# Antibody Fv variants against gacX

The starting design was an antibody Fv modelled against gacX, a Rho GTPase-activating protein from Dictyostelium discoideum, with both of its chains touching the target.

Target sequence: STVEEVNIPLFLHNGFKYIIQHGLGIEGIFRIAGTKDKVKQLQMQLDKGENIDYDASKVDPVDLADLMKIYFRELPDCLLQSDQYDHFISLLTLDRLGQIQKLRELVSSLRPENREMLKQLIWFLGRIAVNSTTNKMSEENLGLVWGPNLLWKGGKAVSTTDMMELMAGAGKIKLIVTLLIEEQEHVF

Starting design: VH: QVQLVQSGAEVKKPGASVKVSCKASGYDFTSYEMHWVRQAPGQGLEWMGWIQPSDSYDSYNEKFKGKATMTSDTSASTAYMELSSLRSDDTAVYYCARGYDDNYAWFDYWGQGTTVTVSS VL: DIVMTQSPSTLSASVGDRVTITCKADENINSELAWYQQKPGKAPKLLISDASKLQSGVPSRFSGSGSGTEFTLTISSLQPDDFATYFCQQDDSNPWTFGQGTKLEIK

The predicted pose of the binder on its target:
Amino acid sequence: STVEEVNIPLFLHNGFKYIIQHGLGIEGIFRIAGTKDKVKQLQMQLDKGENIDYDASKVDPVDLADLMKIYFRELPDCLLQSDQYDHFISLLTLDRLGQIQKLRELVSSLRPENREMLKQLIWFLGRIAVNSTTNKMSEENLGLVWGPNLLWKGGKAVSTTDMMELMAGAGKIKLIVTLLIEEQEHVF
Amino acid sequence: QVQLVQSGAEVKKPGASVKVSCKASGYDFTSYEMHWVRQAPGQGLEWMGWIQPSDSYDSYNEKFKGKATMTSDTSASTAYMELSSLRSDDTAVYYCARGYDDNYAWFDYWGQGTTVTVSS
Amino acid sequence: DIVMTQSPSTLSASVGDRVTITCKADENINSELAWYQQKPGKAPKLLISDASKLQSGVPSRFSGSGSGTEFTLTISSLQPDDFATYFCQQDDSNPWTFGQGTKLEIK
């Protein structure tokens, strides 16, 4: 038998490809909101198991960007694993070299499926950041908007108050995601 | 405790400009958007636009492009909105309001408002 | 731009009454609706997000319901402190737009 490789969901793989093809020049990609009704329609299609041909449907890359963030935010546990929250935050007390070394350790300890998905996402965000002079989405800006979608402390987000508590660490999580994008060659 | 404190009332003549400030405290200023909303006398609320203080990225309601300019000073935890070429119909109360991001565009904390009066 | 229309424009009611304020969108906005309370000379205060999610510190007599294009704010037993103007706001599509307001007057 063949060895099965760890894969990411097809909609995400094809979505990265589509945004690289059509969305790298869009100012504020991942920062500006799409049309929530259109994003909801896309989400319903995926929930039914339908494949979406993004090119044939002429999907707005901004709507797809929102769908991607929603997918990560709706995972049963965050991609970076909520039980590792304090370990990720604590790396910020180290100098740059120590931060990179600790980040490599933390990433290597993630479940294999989470690590592979993170690797592909971070590579994709790097492609966006290379075009930041046009799209205005630097590594730091991507860190800000993606941070809350990738790491949160365990607990329930049942109100605006819960969202405010989630945001209390946002500045630190921004730095961690920024470091992942900037130093991916040394982390993965 | 989150608090947004705005600059005082302004009386201006047509053609002038005004700059309203909004000083934030009690939260990480650079992790949230700062929005501006106006309310003309006896009227409803109109969303004007927002700025992200972390990198000064700003975005405007098309109606206010060219009229409003939003800036911030992260060292002072203060957002600013400047109105140019004032007209009498710019008379309103202007609020700053904190938002999370475009996907959660409700405003959980508001400044007390700044009345701008434009009269000849 | 999504047009938000509130009814009634003015509502008079007595302490203890159950009151309902309606907000209609001219497009489907799913549950992307917030409600605010504004007292004279004060900034708006967020009461409800996502059509029905009550904000921390808001009395339980306030509730929101609805989806799609029609939404309601209900005050189950009106108190003197509830005298105010109420606004709905959609957060489905930029630009974010508000209803024209409903002034709640206590008889």

Numbering is sequential along each chain. In the heavy chain, CDR-H2 gathered around target R31, with W50 and Y57 lying against it and D55 forming a salt bridge. CDR-H3 reached target I32, A33, K36, D66, R73, M163 and M167. Light-chain E32 and D91 formed salt bridges with target K36, while light-chain N28 and N30 hydrogen-bonded to target D37.

All structures and outcomes here were computed from predicted interfaces, and none was measured.

## Round 1: heavy-chain Y104S

Heavy-chain Y104S, in CDR-H3, left the modelled interface about as good as before. The tyrosine had hydrogen-bonded to target R73 and rested against R73 and M163, whereas serine only grazed target K36. The pose shifted: CDR-H2 lost contacts with target L144 and N141 but gained hydrogen bonds to G28 and K136, apparently an even trade. The starting design remained the running best.

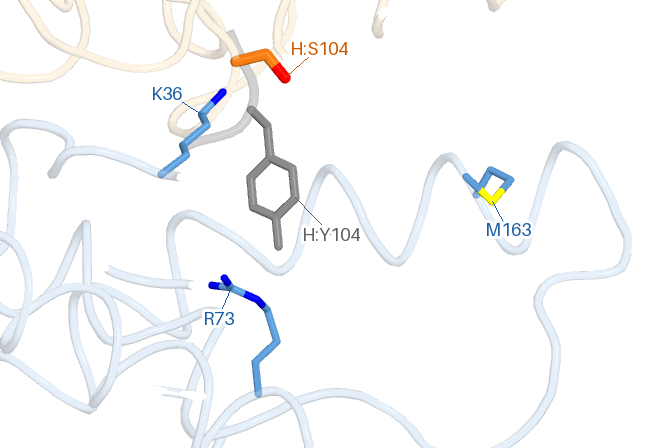
Heavy-chain Y104S with target K36, R73 and M163, showing the old side chain in gray, the new one in orange and target residues in blue. These views use one predicted model apiece and draw its polar contacts as dashes; the text counts only contacts that most of the models share.

## Round 2: light-chain K53Q

Light-chain K53Q, in CDR-L2, was predicted to destabilize the complex and was dropped. Lysine had only brushed target S159 and T160, while glutamine lay against T161 and hydrogen-bonded to it. Further contacts formed with target T160 and L166, so the contacts did not explain the decline.

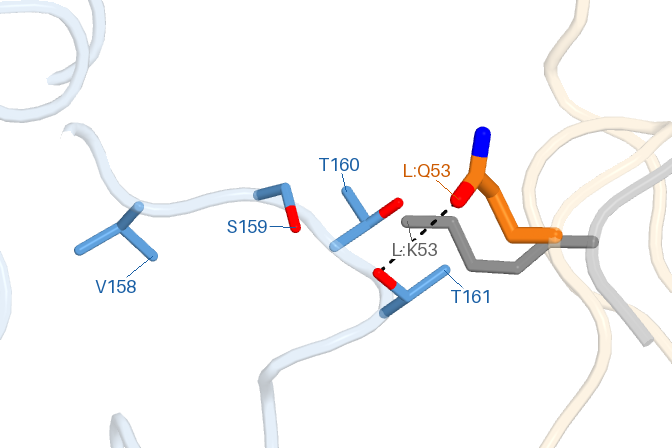
Light-chain K53Q beside target V158, S159, T160 and T161.

## Round 3: heavy-chain Q52M

The CDR-H2 replacement heavy-chain Q52M was expected neither to help nor to hurt. Methionine leaned on target L144 as glutamine had, suggesting that this contact did not need an amide. Elsewhere, new packing against target M163 and T161 came with the loss of light-chain polar contacts to K36 and D37. Glutamine stayed.

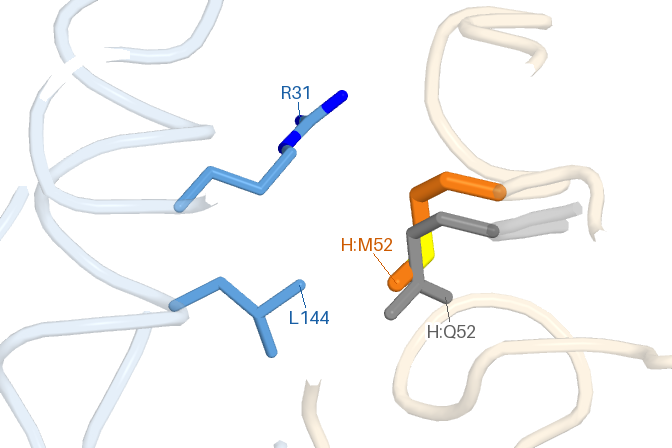
Heavy-chain Q52M with target R31 and L144.

## Round 4: heavy-chain D58W

With heavy-chain D58W, also in CDR-H2, the modelled interface probably deteriorated. Neither residue touched the target consistently. However, heavy-chain W50 came away from target R31, and CDR-H3 lost hydrogen bonds to target A33 and K36, despite gains for CDR-H1. The bulky indole may have disturbed the neighbouring loops. It was not kept.

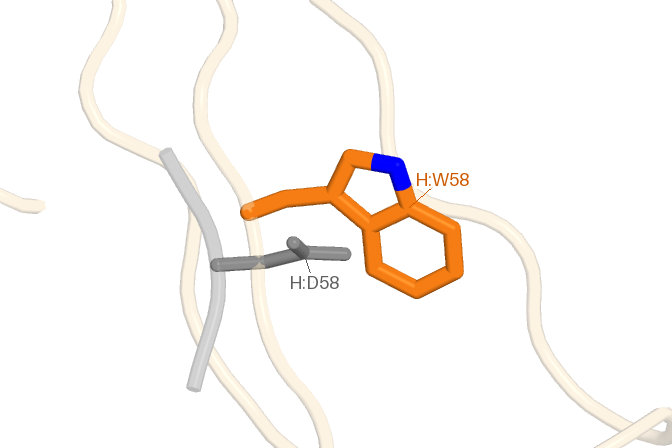
Heavy-chain D58W, with no target residue near enough to be drawn.

## Round 5: light-chain E32M

Light-chain E32M, in CDR-L1, was expected to hurt. Methionine still lay against target K36 but could not reproduce the glutamate's salt bridge, and light-chain N28 lost its hydrogen bond to target D37. Weaker polar anchoring of this patch was a plausible cause. The starting design stayed in place.

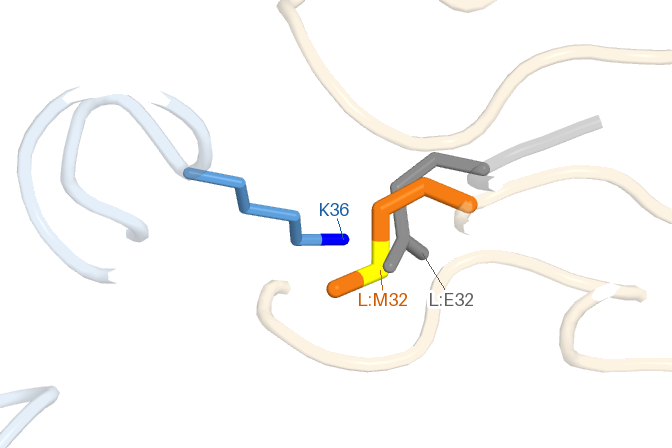
Light-chain E32M next to target K36.

## Round 6: heavy-chain Y104D

Heavy-chain Y104D was predicted to stabilize the complex and became the running best. Like serine, aspartate gave up the tyrosine's contacts with target R73 and M163, made only glancing contact with K36 and shifted the pose. This time heavy-chain D58 gained a salt bridge with target K136, and heavy-chain framework residue K65 gained one with target E27. Because serine had brought no benefit, the negative charge near target K36 probably mattered more than removal of the ring.

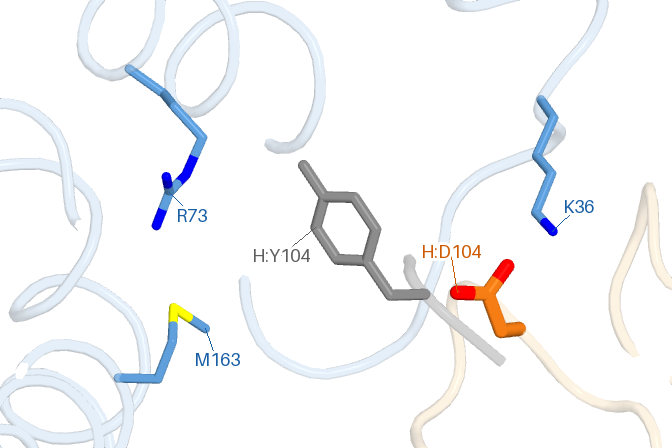
Heavy-chain Y104D with target K36, R73 and M163.

## Round 7: light-chain N30R and S93H

When light-chain N30R in CDR-L1 was combined with S93H in CDR-L3, the modelled interface deteriorated sharply. In the running best, N30 had hydrogen-bonded to target D37 and S93 to target T35. The variant could not be placed reliably, so its contacts were unknown. Larger side chains may have crowded this stretch, but neither replacement could be blamed alone. Both were discarded.

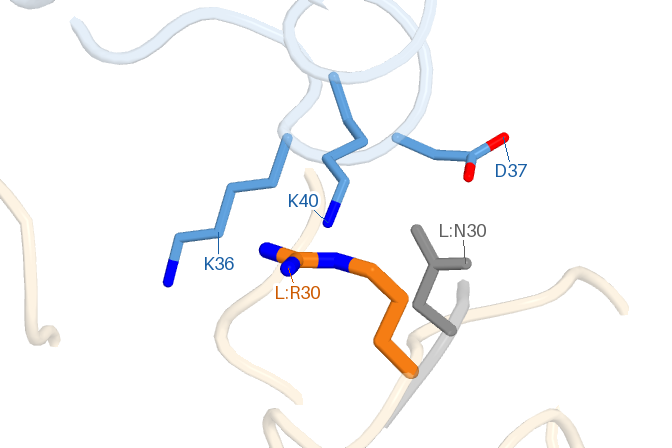
Light-chain N30R with target K36, D37 and K40.

## Round 8: light-chain S93N

On its own, light-chain S93N was expected to hurt badly. Serine had sat against target T35 and hydrogen-bonded to it, and with asparagine no dependable binding arrangement emerged. Asparagine can also form hydrogen bonds, so the site seemed to require serine's small size or hydroxyl geometry. Serine was retained.

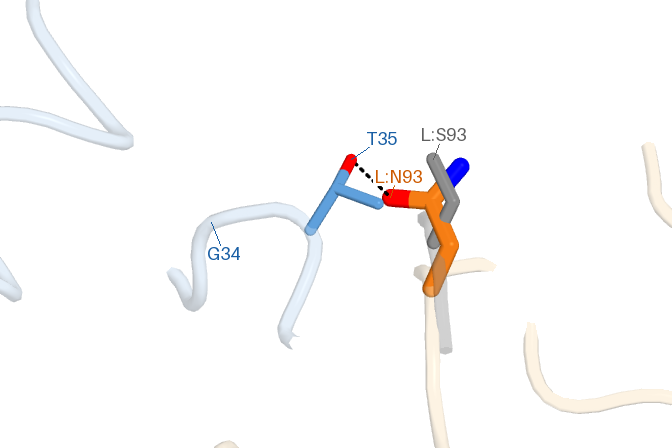
Light-chain S93N beside target G34 and T35.

## Round 9: heavy-chain D28T and light-chain N30D

Pairing heavy-chain D28T with light-chain N30D improved the modelled interface, and both were carried forward. In CDR-H1, threonine just reached target M167, where aspartate had made no lasting contact. Light-chain D30 still rested against target D37 but exchanged a hydrogen bond for a close approach of like charges, which is normally unfavorable. These contacts did not account for the gain, and neither replacement was tried alone.

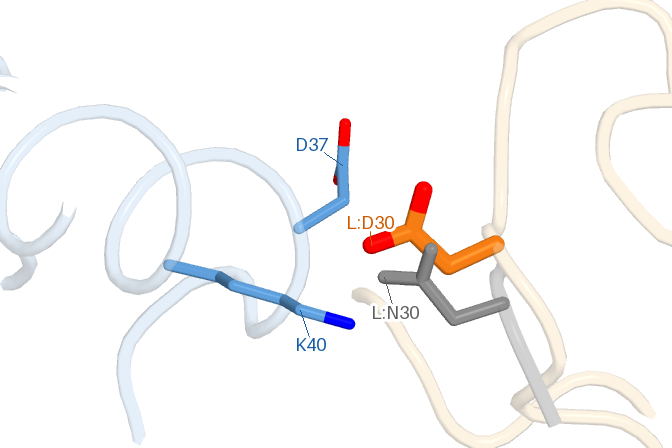
Light-chain N30D with target D37 and K40.

## Round 10: light-chain D91Q

Predicted stability hardly moved with light-chain D91Q, in CDR-L3. Glutamine kept the backbone hydrogen bond to target K36 but lost the salt bridge. Heavy-chain D104, which by then also bridged to that lysine, lost its pairing too. Renewed contacts between heavy-chain D102 and target A33, and less repulsion at target D37, may have compensated. The running best was unchanged.

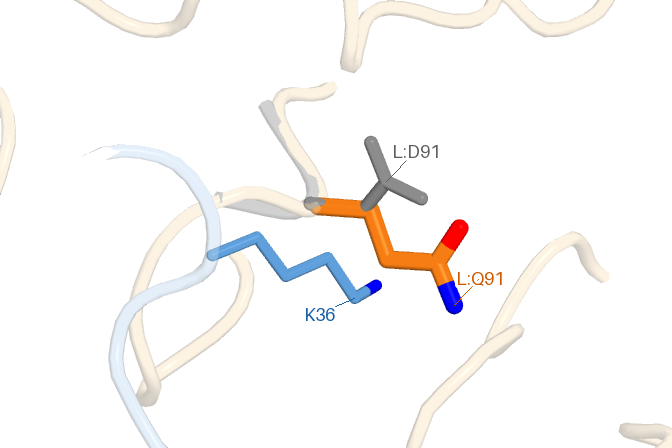
Light-chain D91Q next to target K36.

## Round 11: light-chain D30N and D92K

Together, light-chain D30N and D92K were predicted to destabilize the complex severely, and neither was kept. D92, in CDR-L3, had hydrogen-bonded to the backbone of target K36 and D37, and D30 had touched D37. The variant gave no trustworthy pose. Since earlier designs had tolerated N30, the likelier cause was a long, positive side chain beside target K36, although D92K was not isolated.

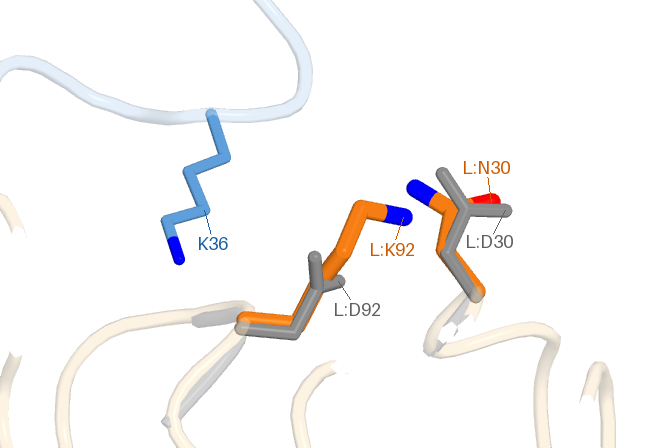
Light-chain D92K and D30N with target K36, the old binder laid onto the new pose.

## Round 12: heavy-chain S59F

Heavy-chain S59F, in CDR-H2, was expected to help and joined the running best. Serine had scarcely reached target I32, whereas phenylalanine lay against both I32 and E27. Nearby, heavy-chain Y57 gained a hydrogen bond to the backbone of target K136 and settled against M137 and N141. The ring probably covered exposed nonpolar surface and steadied the loop.

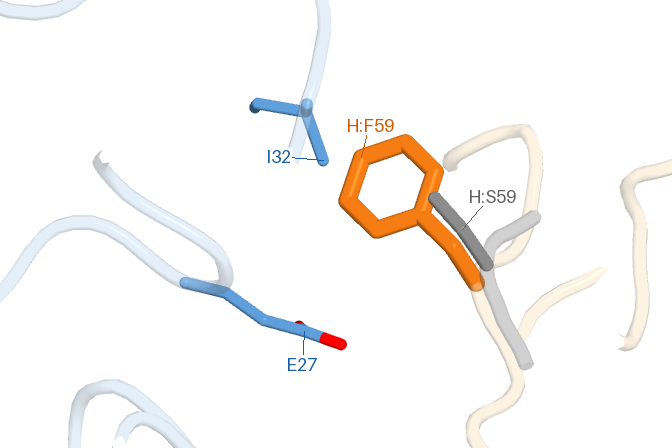
Heavy-chain S59F with target E27 and I32.

## Round 13: light-chain E32W

Light-chain E32W made no appreciable difference to the modelled interface's standing and was not adopted. Tryptophan kept contact with target K36 without the salt bridge. An aromatic face can lie favorably along a lysine, which may have offset the lost charge.

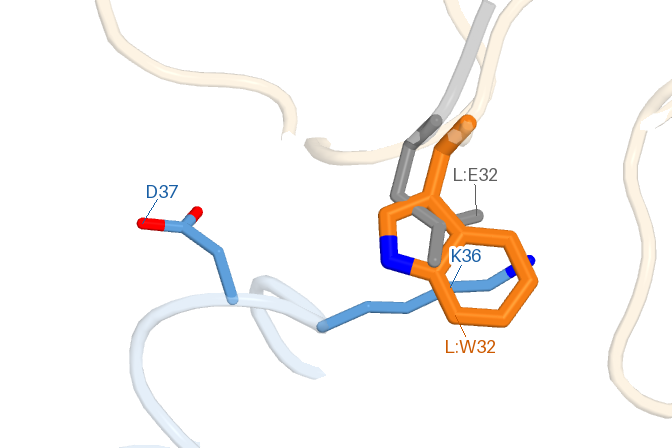
Light-chain E32W beside target K36 and D37.

## Round 14: light-chain E32Q

Light-chain E32Q was predicted neither to stabilize nor to destabilize the complex, so glutamate stayed. Glutamine remained against target K36, but the salt bridges from light-chain positions 32 and 91 disappeared, while heavy-chain D102 regained contact with target A33. Unlike E32M, the glutamine and tryptophan replacements were made with heavy-chain D104 present, and that additional acid may have made E32's charge dispensable.

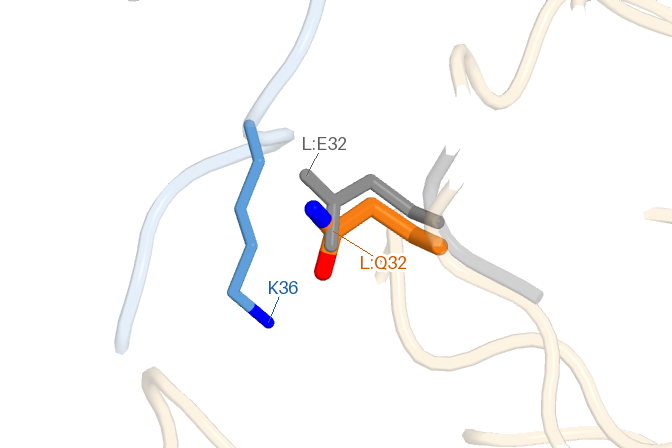
Light-chain E32Q next to target K36.

## Heavy-chain D28T, S59F and Y104D with light-chain N30D

The best design overall came from round 12, and its confidently modelled interface was greatly improved over the start.

Final design: VH: QVQLVQSGAEVKKPGASVKVSCKASGYTFTSYEMHWVRQAPGQGLEWMGWIQPSDSYDFYNEKFKGKATMTSDTSASTAYMELSSLRSDDTAVYYCARGYDDNDAWFDYWGQGTTVTVSS VL: DIVMTQSPSTLSASVGDRVTITCKADENIDSELAWYQQKPGKAPKLLISDASKLQSGVPSRFSGSGSGTEFTLTISSLQPDDFATYFCQQDDSNPWTFGQGTKLEIK

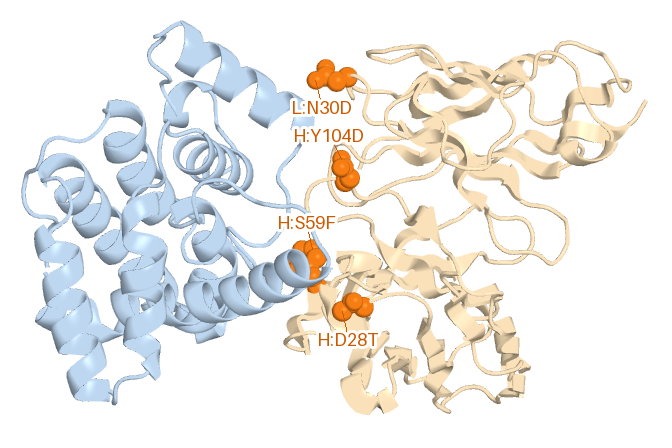
The whole final complex, with the target in pale blue, the binder in pale orange and side chains that differ from the start as orange spheres.

## What gacX wanted from a binder

The predictions favored an acidic pocket around target K36, formed by heavy-chain D104 and light-chain E32 and D91. With D104 present, either light-chain acid could be neutralized at little predicted cost. The grip on target T35 to D37 looked less forgiving, favoring a small hydroxyl side chain at light-chain 93 and probably aspartate at 92.

In the heavy chain, the predictions favored aromatic residues at 57 and 59, covering target R31, I32 and their neighbours. Complementary charges surrounded them: heavy-chain D55 with target R31, D58 with K136, and K65 with E27. Heavy-chain T28 and light-chain D30 were supported only as a pair.

The predictions argued against enlarging light-chain S93, against glutamine at light-chain 53 and, in the starting background, against methionine at light-chain 32. Tryptophan at heavy-chain 58 was probably unfavorable, and positive residues at light-chain 30 or 92 remained suspect, though each was seen only alongside another replacement.